The target is a thioredoxin-dependent peroxiredoxin from Bifidobacterium, an enzyme that reduces peroxides. The binding site is built largely from loops near its N-terminus, bordered by short stretches of helix and strand.

Target sequence: MSETNMVRLTKGDMAPNFELESDEYKHYALADFKHQNIVLYFYPKAGSSVCTLEAKQFQDNLERFAKEGYTVIGVSPDDVKELQEFREHNDLGFVLLSDPEYVAHKLYGAAKEHVKDGEKSYETVRSTFVIDGDGKIVFAGYDVDVNGQIDELLEQIK

Starting minibinder, 82 residues: MDNFDLEAALYDAHKRGDERRVVELLAELAENADRQFGGNKDAALRQLQVAEILTDIFLPGAPGEPEILRAIEEIRRQVERQ

Folding the sequences together gives this model.
């Protein structure tokens, strides 16, 4: 079984830049959030029960994150149209970015790489990163358990 | 030029189709891993991983790709010996 050679970021690393399209057809670079604190999370499938629960947990707590100066950004391999439906169905009010080619996933190591017959494919690993306004990672969480995640993140960003 | 500026320039060069500039920027990014993170071996190795990922993203199958990958591997061996 091929093991992933994905990067694993840690506190103190510079957050890799990316440019992705949102469900609102706006293009975002990480650099557009310079001087802002960010919670960046990766989830495997918009509309699944666990991903919906996670998104609603972030949504219900946006004011708590904003009080500490944090903007929430979600990234998944779903296409723009799938993310539009996810936002509308769940009344989400934060940035949703489409990464169907796994570009940001690869840069952050938020994926498992599978190699079969010389062909690579990727599976999202549920991950959460906290990035300060200077673009430095202050927390990197891989294989995140959604239970209790919000309170744990808020304790770290105080 | 720090890595944040190099990565931004890389995306701009790629959008323009300036493949020669993409190769130059990737080479500089790889060389910066040792220069900027020397003395912190693990950080240097992670930056080389990022450079390798960016090379695969921007130069898949391009003539410059093997050159950059060889340069990254040489720097990795140098860092690992520190």
């Amino acid at each position: 079984m091929s093991e992933t050679n994905m990067v694993r970021l840690t506190k103190g690393d510079m957050a890799p830049n990316f440019e992705l399209e949102s469900d609102e057809y706006k293009h975002y670079a990480l650099a557009d959030f310079k001087h802002q604190n960010i919670v960046l999370y990766f989830y495997p499938k918009a509309g699944s029960s666990v991903c919906t629960l996670e998104a609603k947990q972030f949504q219900d707590n946006l004011e708590r994150f904003a009080k500490e100066g944090y903007t929430v950004i979600g990234v998944s391999p779903d296409d723009v149209k799938e993310l539009q439906e996810f936002r509308e169905h769940n009344d989400l009010g934060f940035v949703l970015l489409s990464d169907p080619e796994y570009v940001a996933h690869k840069l952050y190591g938020a994926a498992k790489e599978h190699v079969k017959d010389g062909e690579k494919s990727y599976e999202t690993v549920r991950s959460t990163f906290v990035i300060d306004g200077d673009g430095k990672i202050v927390f990197a969480g891989y294989d995140v358990d959604v239970n209790g995640q919000i309170d744990e993140l808020l304790e770290q960003i105080k | 030029m720090d890595n944040f500026d190099l990565e931004a320039a890389l995306y701009d060069a790629h959008k323009r189709g300036d493949e020669r500039r993409v190769v130059e920027l990737l080479a500089e990014l790889a060389e910066n891993a040792d220069r900027q993170f020397g003395g912190n071996k693990d950080a240097a190795l992670r930056q080389l991983q990022v450079a390798e990922i960016l090379t695969d993203i921007f130069l898949p199958g391009a003539p410059g790709e093997p050159e950059i990958l060889r340069a990254i591997e040489e720097i990795r061996r140098q860092v690992e010996r520190q």

The binder starts with helix 1 against target N17, F18, E19 and A31, and helix 3 against target V7, D13, K106 and L107. All structures and binding outcomes here are computed predictions, not laboratory measurements. Each design mutates the best binder so far, and only improvements carry forward.

## Design 1: Q49→V

Q49→V is predicted to bind worse than the starting design. The glutamine, on helix 3, rests against target V7. Valine may be too short to replace it well, but the new complex is too uncertain to show this.

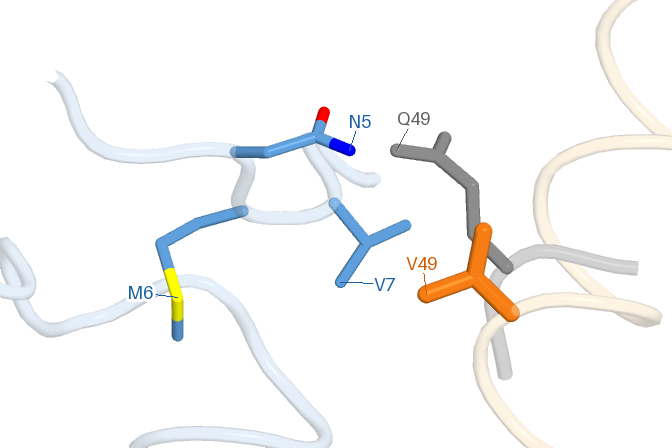
Q49→V beside target N5, M6 and V7, with the old side chain gray, the new one orange and target residues blue. Each close-up shows one of several predicted models, with close polar atoms joined by dashes; the text follows the consensus of the predictions, so the two can differ.

## Design 2: I57→R

I57→R is a predicted loss for binding. The isoleucine touches target L107, a hydrophobic neighbor that probably suits a charged arginine poorly. No reliable binding arrangement emerges for the mutant.

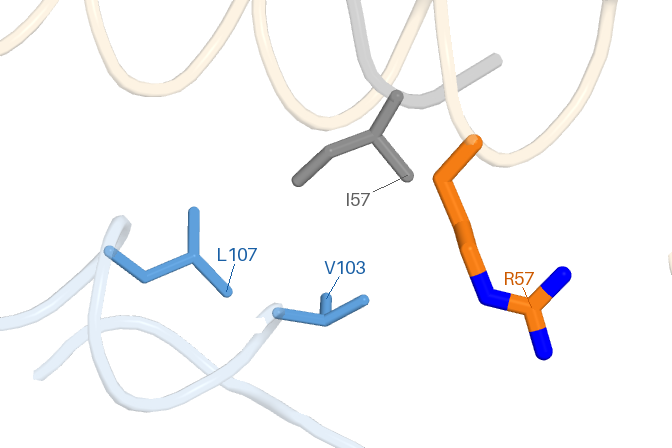
I57→R near target V103 and L107.

## Design 3: E7→S

E7→S produces tighter predicted binding and is kept. Serine still touches target N17 but gives up glutamate's hydrogen bond to its backbone. Binder F4 now reaches N17 too, while binder I57 leaves target L107. The smaller, uncharged side chain may let helix 1 settle more comfortably.

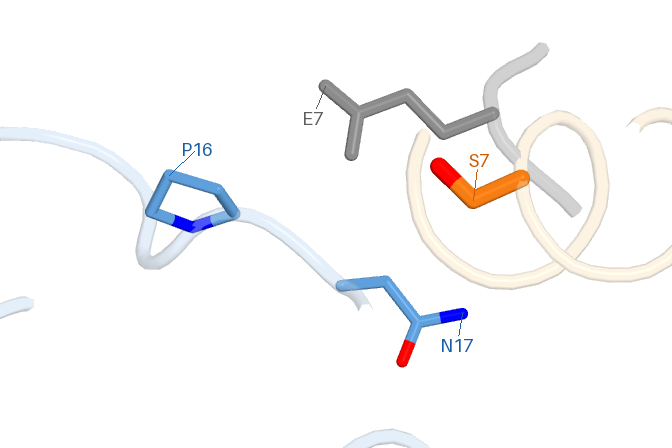
E7→S beside target P16 and N17.

## Design 4: F4→L/Q49→V

With F4→L/Q49→V, the binder is predicted to underperform the best design so far. Phenylalanine spans target N17, A31 and G135, whereas leucine reaches only N17. Valine keeps the contact with target V7. Either mutation could be responsible, especially as Q49→V already fared badly alone.

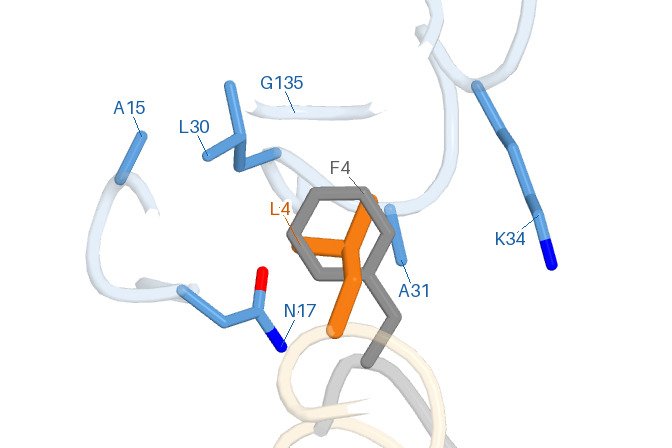
F4→L among target N17, A31, K34 and G135.

## Design 5: K15→R/Q47→F

K15→R/Q47→F leaves predicted binding about the same. Arginine preserves lysine's positive charge and its salt bridge to target E19. Glutamine only grazes target D13 and M14, while phenylalanine settles against M14, as does binder F37, to no evident benefit.

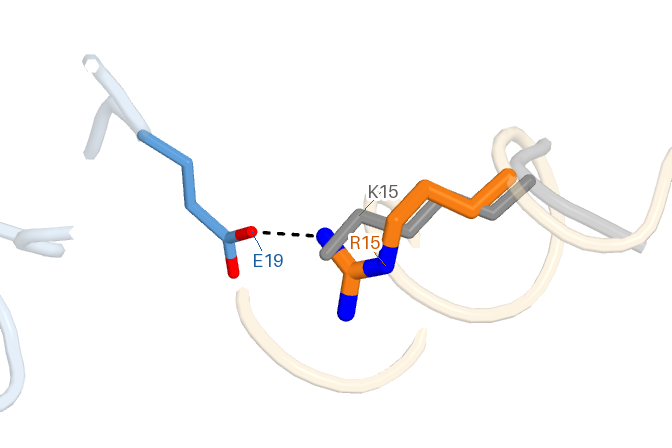
K15→R beside target E19.

## Design 6: D56→E

Compared with the best design so far, D56→E has equivalent predicted binding. Neither acidic side chain makes lasting contact with the target, so the extra length probably matters little.

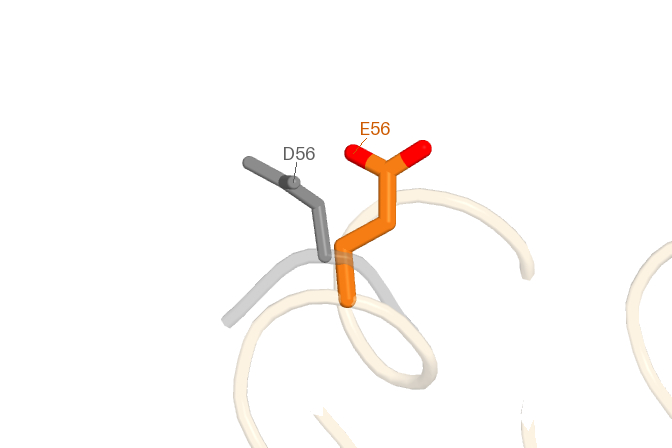
D56→E, with no target residue close enough to draw.

## Design 7: Q47→F

Q47→F alone is predicted to be neutral. Glutamine's glancing contacts with target D13 and M14 give way to a ring with no consistent partner. Elsewhere, binder S7 hydrogen-bonds to target N17, and binder F37 and I57 meet target M14 and L107, respectively. Extra contacts need not mean a better design.

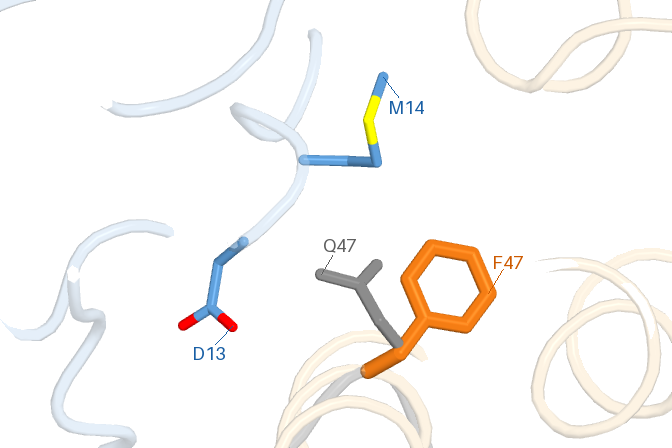
Q47→F near target D13 and M14.

## Design 8: I53→V

I53→V produces roughly equivalent computed binding. The shorter valine loses target V7 but holds on to target K106 and L107, and binder F37 picks up target M14. This position seems to tolerate a small hydrophobic trim.

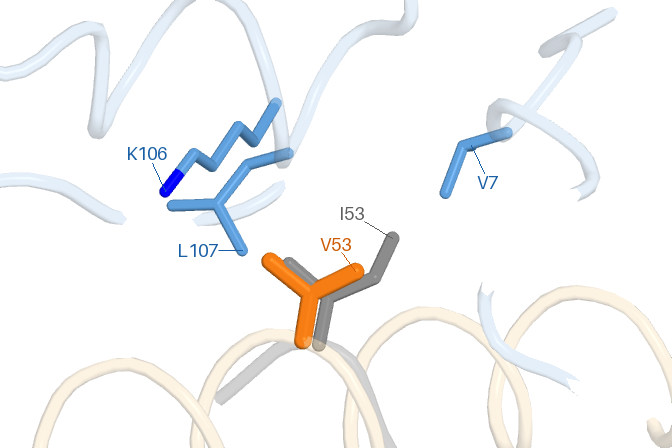
I53→V among target V7, K106 and L107.

## Design 9: R46→F

With R46→F, predicted binding falls far below the best design so far. Arginine lies against target D13 and forms a salt bridge with it. Phenylalanine offers that negative charge no partner, which may be why the mutant cannot be placed with confidence.

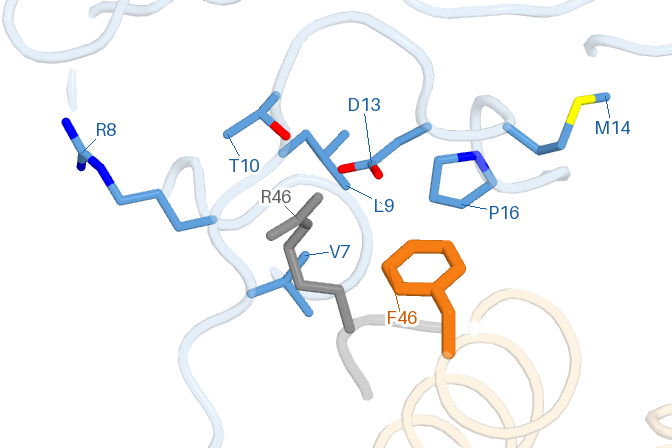
R46→F near target V7, L9 and D13.

## Design 10: H14→M

H14→M makes the binder far stickier in the prediction, and it joins E7→S. Neither histidine nor methionine holds a contact with the target, so direct interactions do not explain the gain. Binder N3 now meets the target's own M14, and binder F4 trades target N17 for G133 and D134. The mutation may act indirectly, by changing how helix 1 sits.

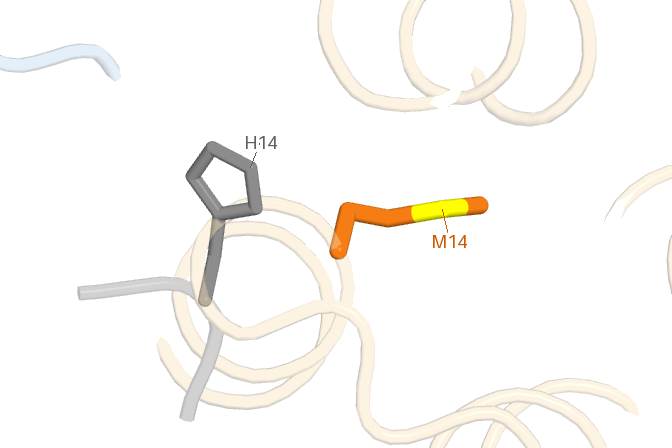
H14→M, with the old binder laid onto the new pose and no target residue close enough to draw.

## Design 11: F4→V/L6→N

F4→V/L6→N is predicted to bind worse than the best design so far. Binder F4 nestles among target L30, A31, K34, G133, D134 and G135, but valine retains only A31 and K34. Binder L6 leans on target M14, which asparagine merely brushes. Both mutations thin the packing, so either could contribute.

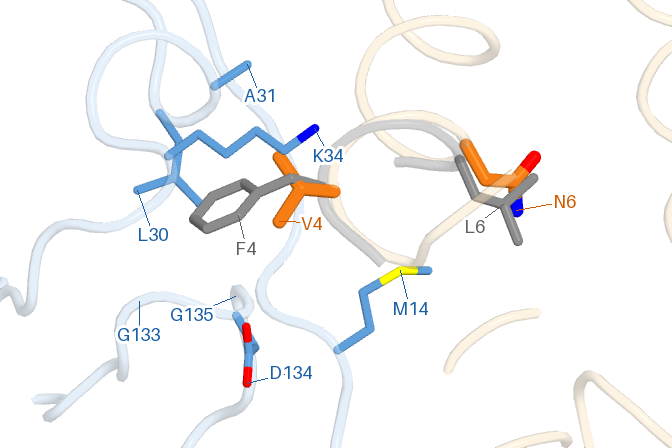
F4→V/L6→N near target M14, A31, K34 and G135.

## Design 12: R46→M

R46→M is a loss for predicted binding. Methionine touches target V7, L9 and D13 but cannot keep the salt bridge, and binder F4 and L6 also lose contacts. Together with R46→F, this suggests that hydrophobic packing cannot replace the positive charge here.

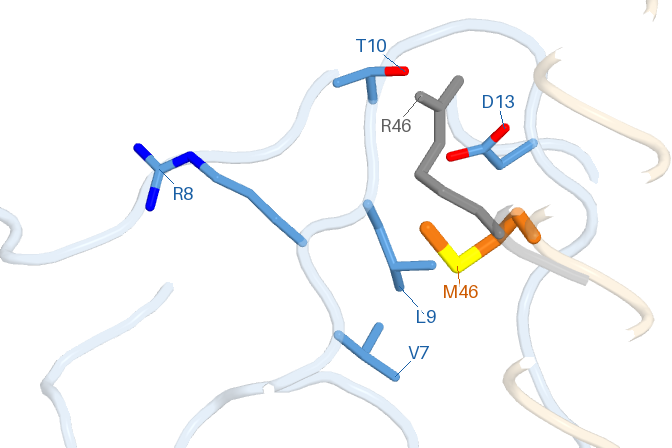
R46→M beside target V7, L9 and D13.

## Design 13: D5→L

D5→L produces looser modelled binding. Aspartate forms a salt bridge with target K34, which leucine hardly reaches. Losing a charge pair is again the likely cost.

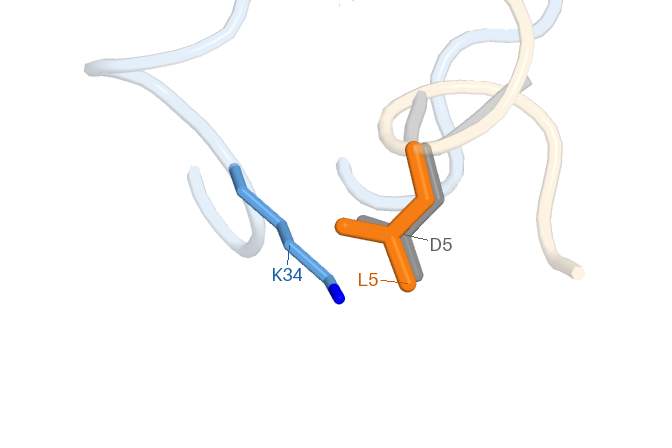
D5→L beside target K34.

## Design 14: N3→H/V50→W

With N3→H/V50→W, the binder is expected to trail the best design so far by a wide margin. Histidine keeps target M14 and adds a hydrogen bond to the backbone of target A15. Tryptophan, like valine, sits on target P16. However, binder L6 and S7 lose target M14, and S7 loses its own bond to A15. Tryptophan's bulk may disturb the fit, though neither mutation is tested alone.

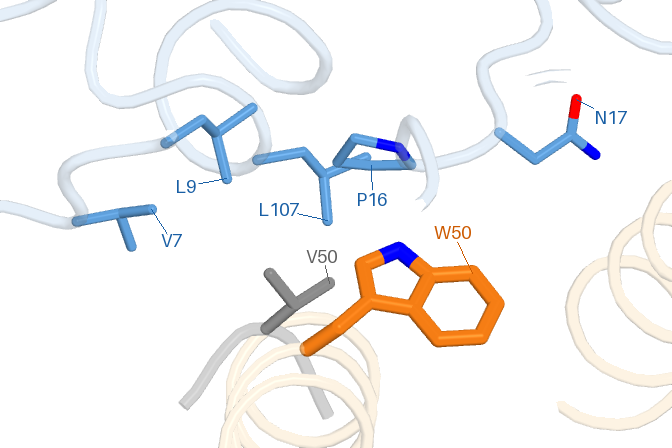
V50→W among target V7, P16 and L107.

## Design 15: L6→Y

L6→Y makes predicted binding far weaker. Leucine rests on target M14, while tyrosine finds no stable contact. The binder shifts, separating its D2 from target K34, its N3 from target M14 and its F4 from target L30. The larger ring probably does not fit the previous arrangement.

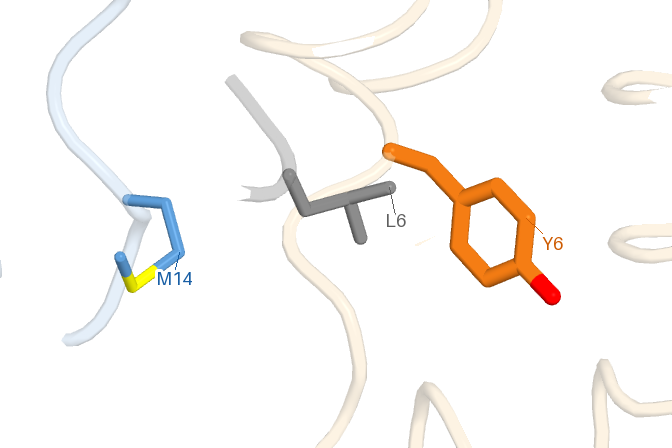
L6→Y near target M14.

## Design 16: F4→R/L54→M

F4→R/L54→M is predicted to bind about as well as the best design so far. Arginine loses most of phenylalanine's packing but keeps target A31 and hydrogen-bonds to the backbone of target F33 and D132, perhaps compensating. Methionine retains leucine's contact with target L107. Binder Y11 also gains L107, while binder D2 loses its salt bridge to target K34.

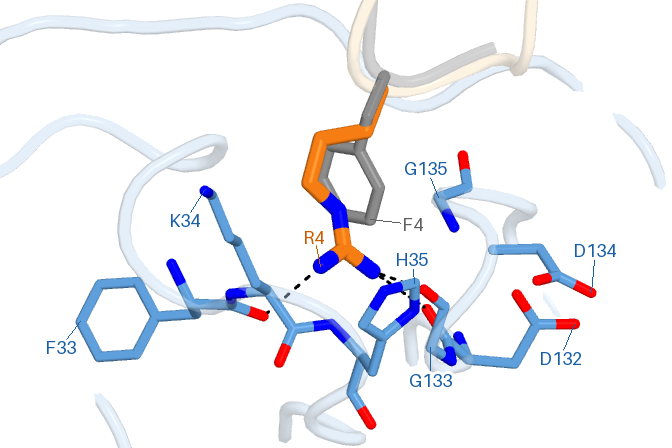
F4→R among target F33, K34, D132 and G135.

## Design 17: N3→L/Q47→F

N3→L/Q47→F is a predicted gain, and both mutations are kept. Both positions touch target M14 before and after, although glutamine's hydrogen bond to its backbone disappears. Binder L6 and S7 leave that methionine, and binder Y11 gains target L107. Hydrophobic partners plausibly suit methionine better than amides do. Q47→F alone was neutral, but in an earlier binder, so the credit stays with the pair.

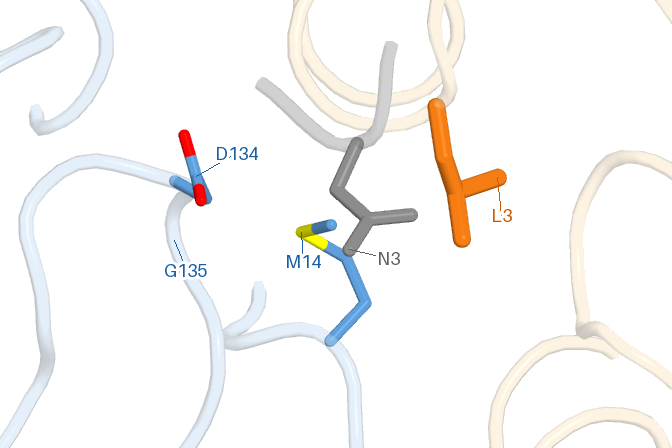
N3→L near target M14, D134 and G135.

## Design 18: A43→S

With A43→S, the binder roughly matches the best design so far in predicted binding. Alanine skims target G12 and D13, while serine touches D13 and hydrogen-bonds to it. The new bond may only repay the cost of displacing water.

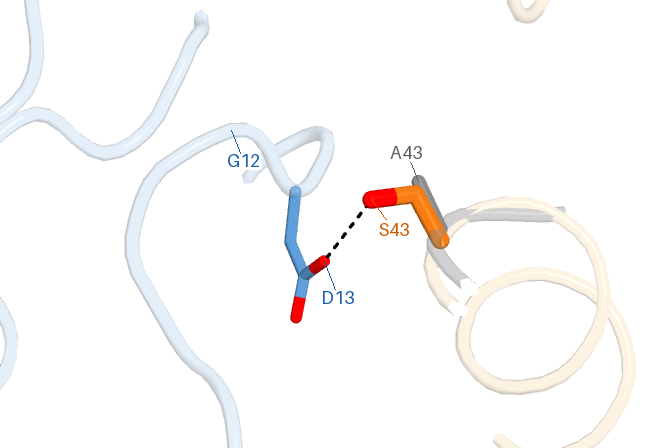
A43→S beside target G12 and D13.

## Design 19: L54→Y

L54→Y makes the binder less sticky in the prediction. Tyrosine keeps leucine's contact with target L107 and adds a hydrogen bond to the backbone of target N17. Binder D12 also moves away from the like charge of target E19. Yet binder Y11 loses L107, hinting that crowding outweighs these benefits.

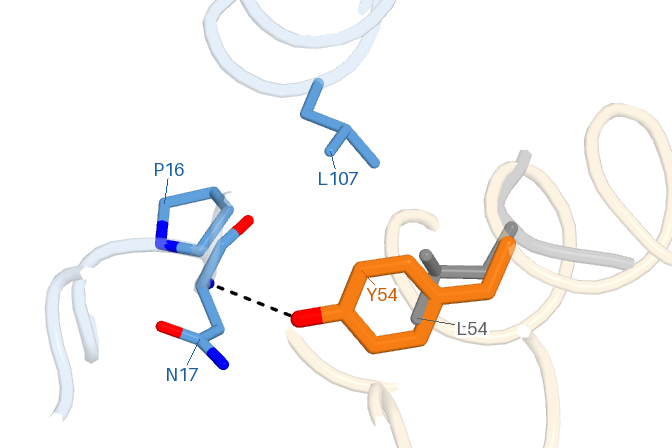
L54→Y among target P16, N17 and L107.

## What this target wants

The best overall is design 17, which carries N3→L/E7→S/H14→M/Q47→F. It is predicted to bind far better than the start, with a confidently modelled interface.

Final sequence: MDLFDLSAALYDAMKRGDERRVVELLAELAENADRQFGGNKDAALRFLQVAEILTDIFLPGAPGEPEILRAIEEIRRQVERQ

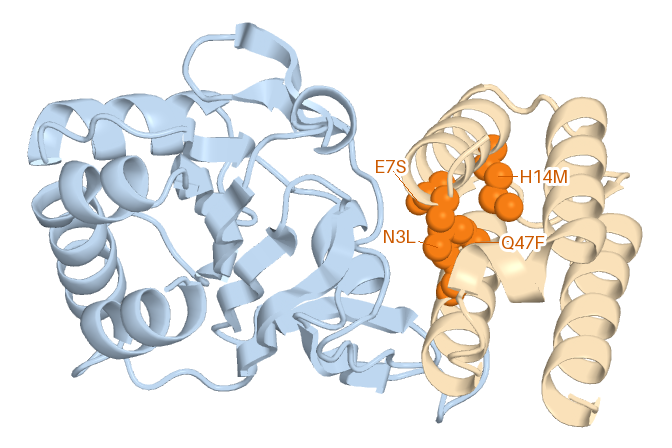
The final complex, with the target pale blue, the binder pale orange and side chains that differ from the start as orange spheres.

The predictions favor hydrophobic packing supported by salt bridges. Binder R46 pairs with target D13, binder D2 and D5 with target K34, and binder K15 with target E19. Hydrophobic replacements at binder positions 5 and 46 are best avoided.

For packing, they favor binder L3 and F47 together against target M14, and binder F4 in the patch around target A31 and G135. Shorter side chains at position 4 fare worse and arginine is tolerated, though each comes with a second mutation. Binder Y11, I53, L54 and I57 gather around target L107, while binder Q49 covers target V7 and binder V50 covers target P16. Serine is favored at binder position 7, and so is methionine at 14, despite making no steady contact.

The predictions discourage tyrosine at binder position 6 or 54, valine at 49, arginine at 57 and the N3→H/V50→W pair. They generally favor preserving charge pairs and a snug fit over adding bulk or another hydrogen bond.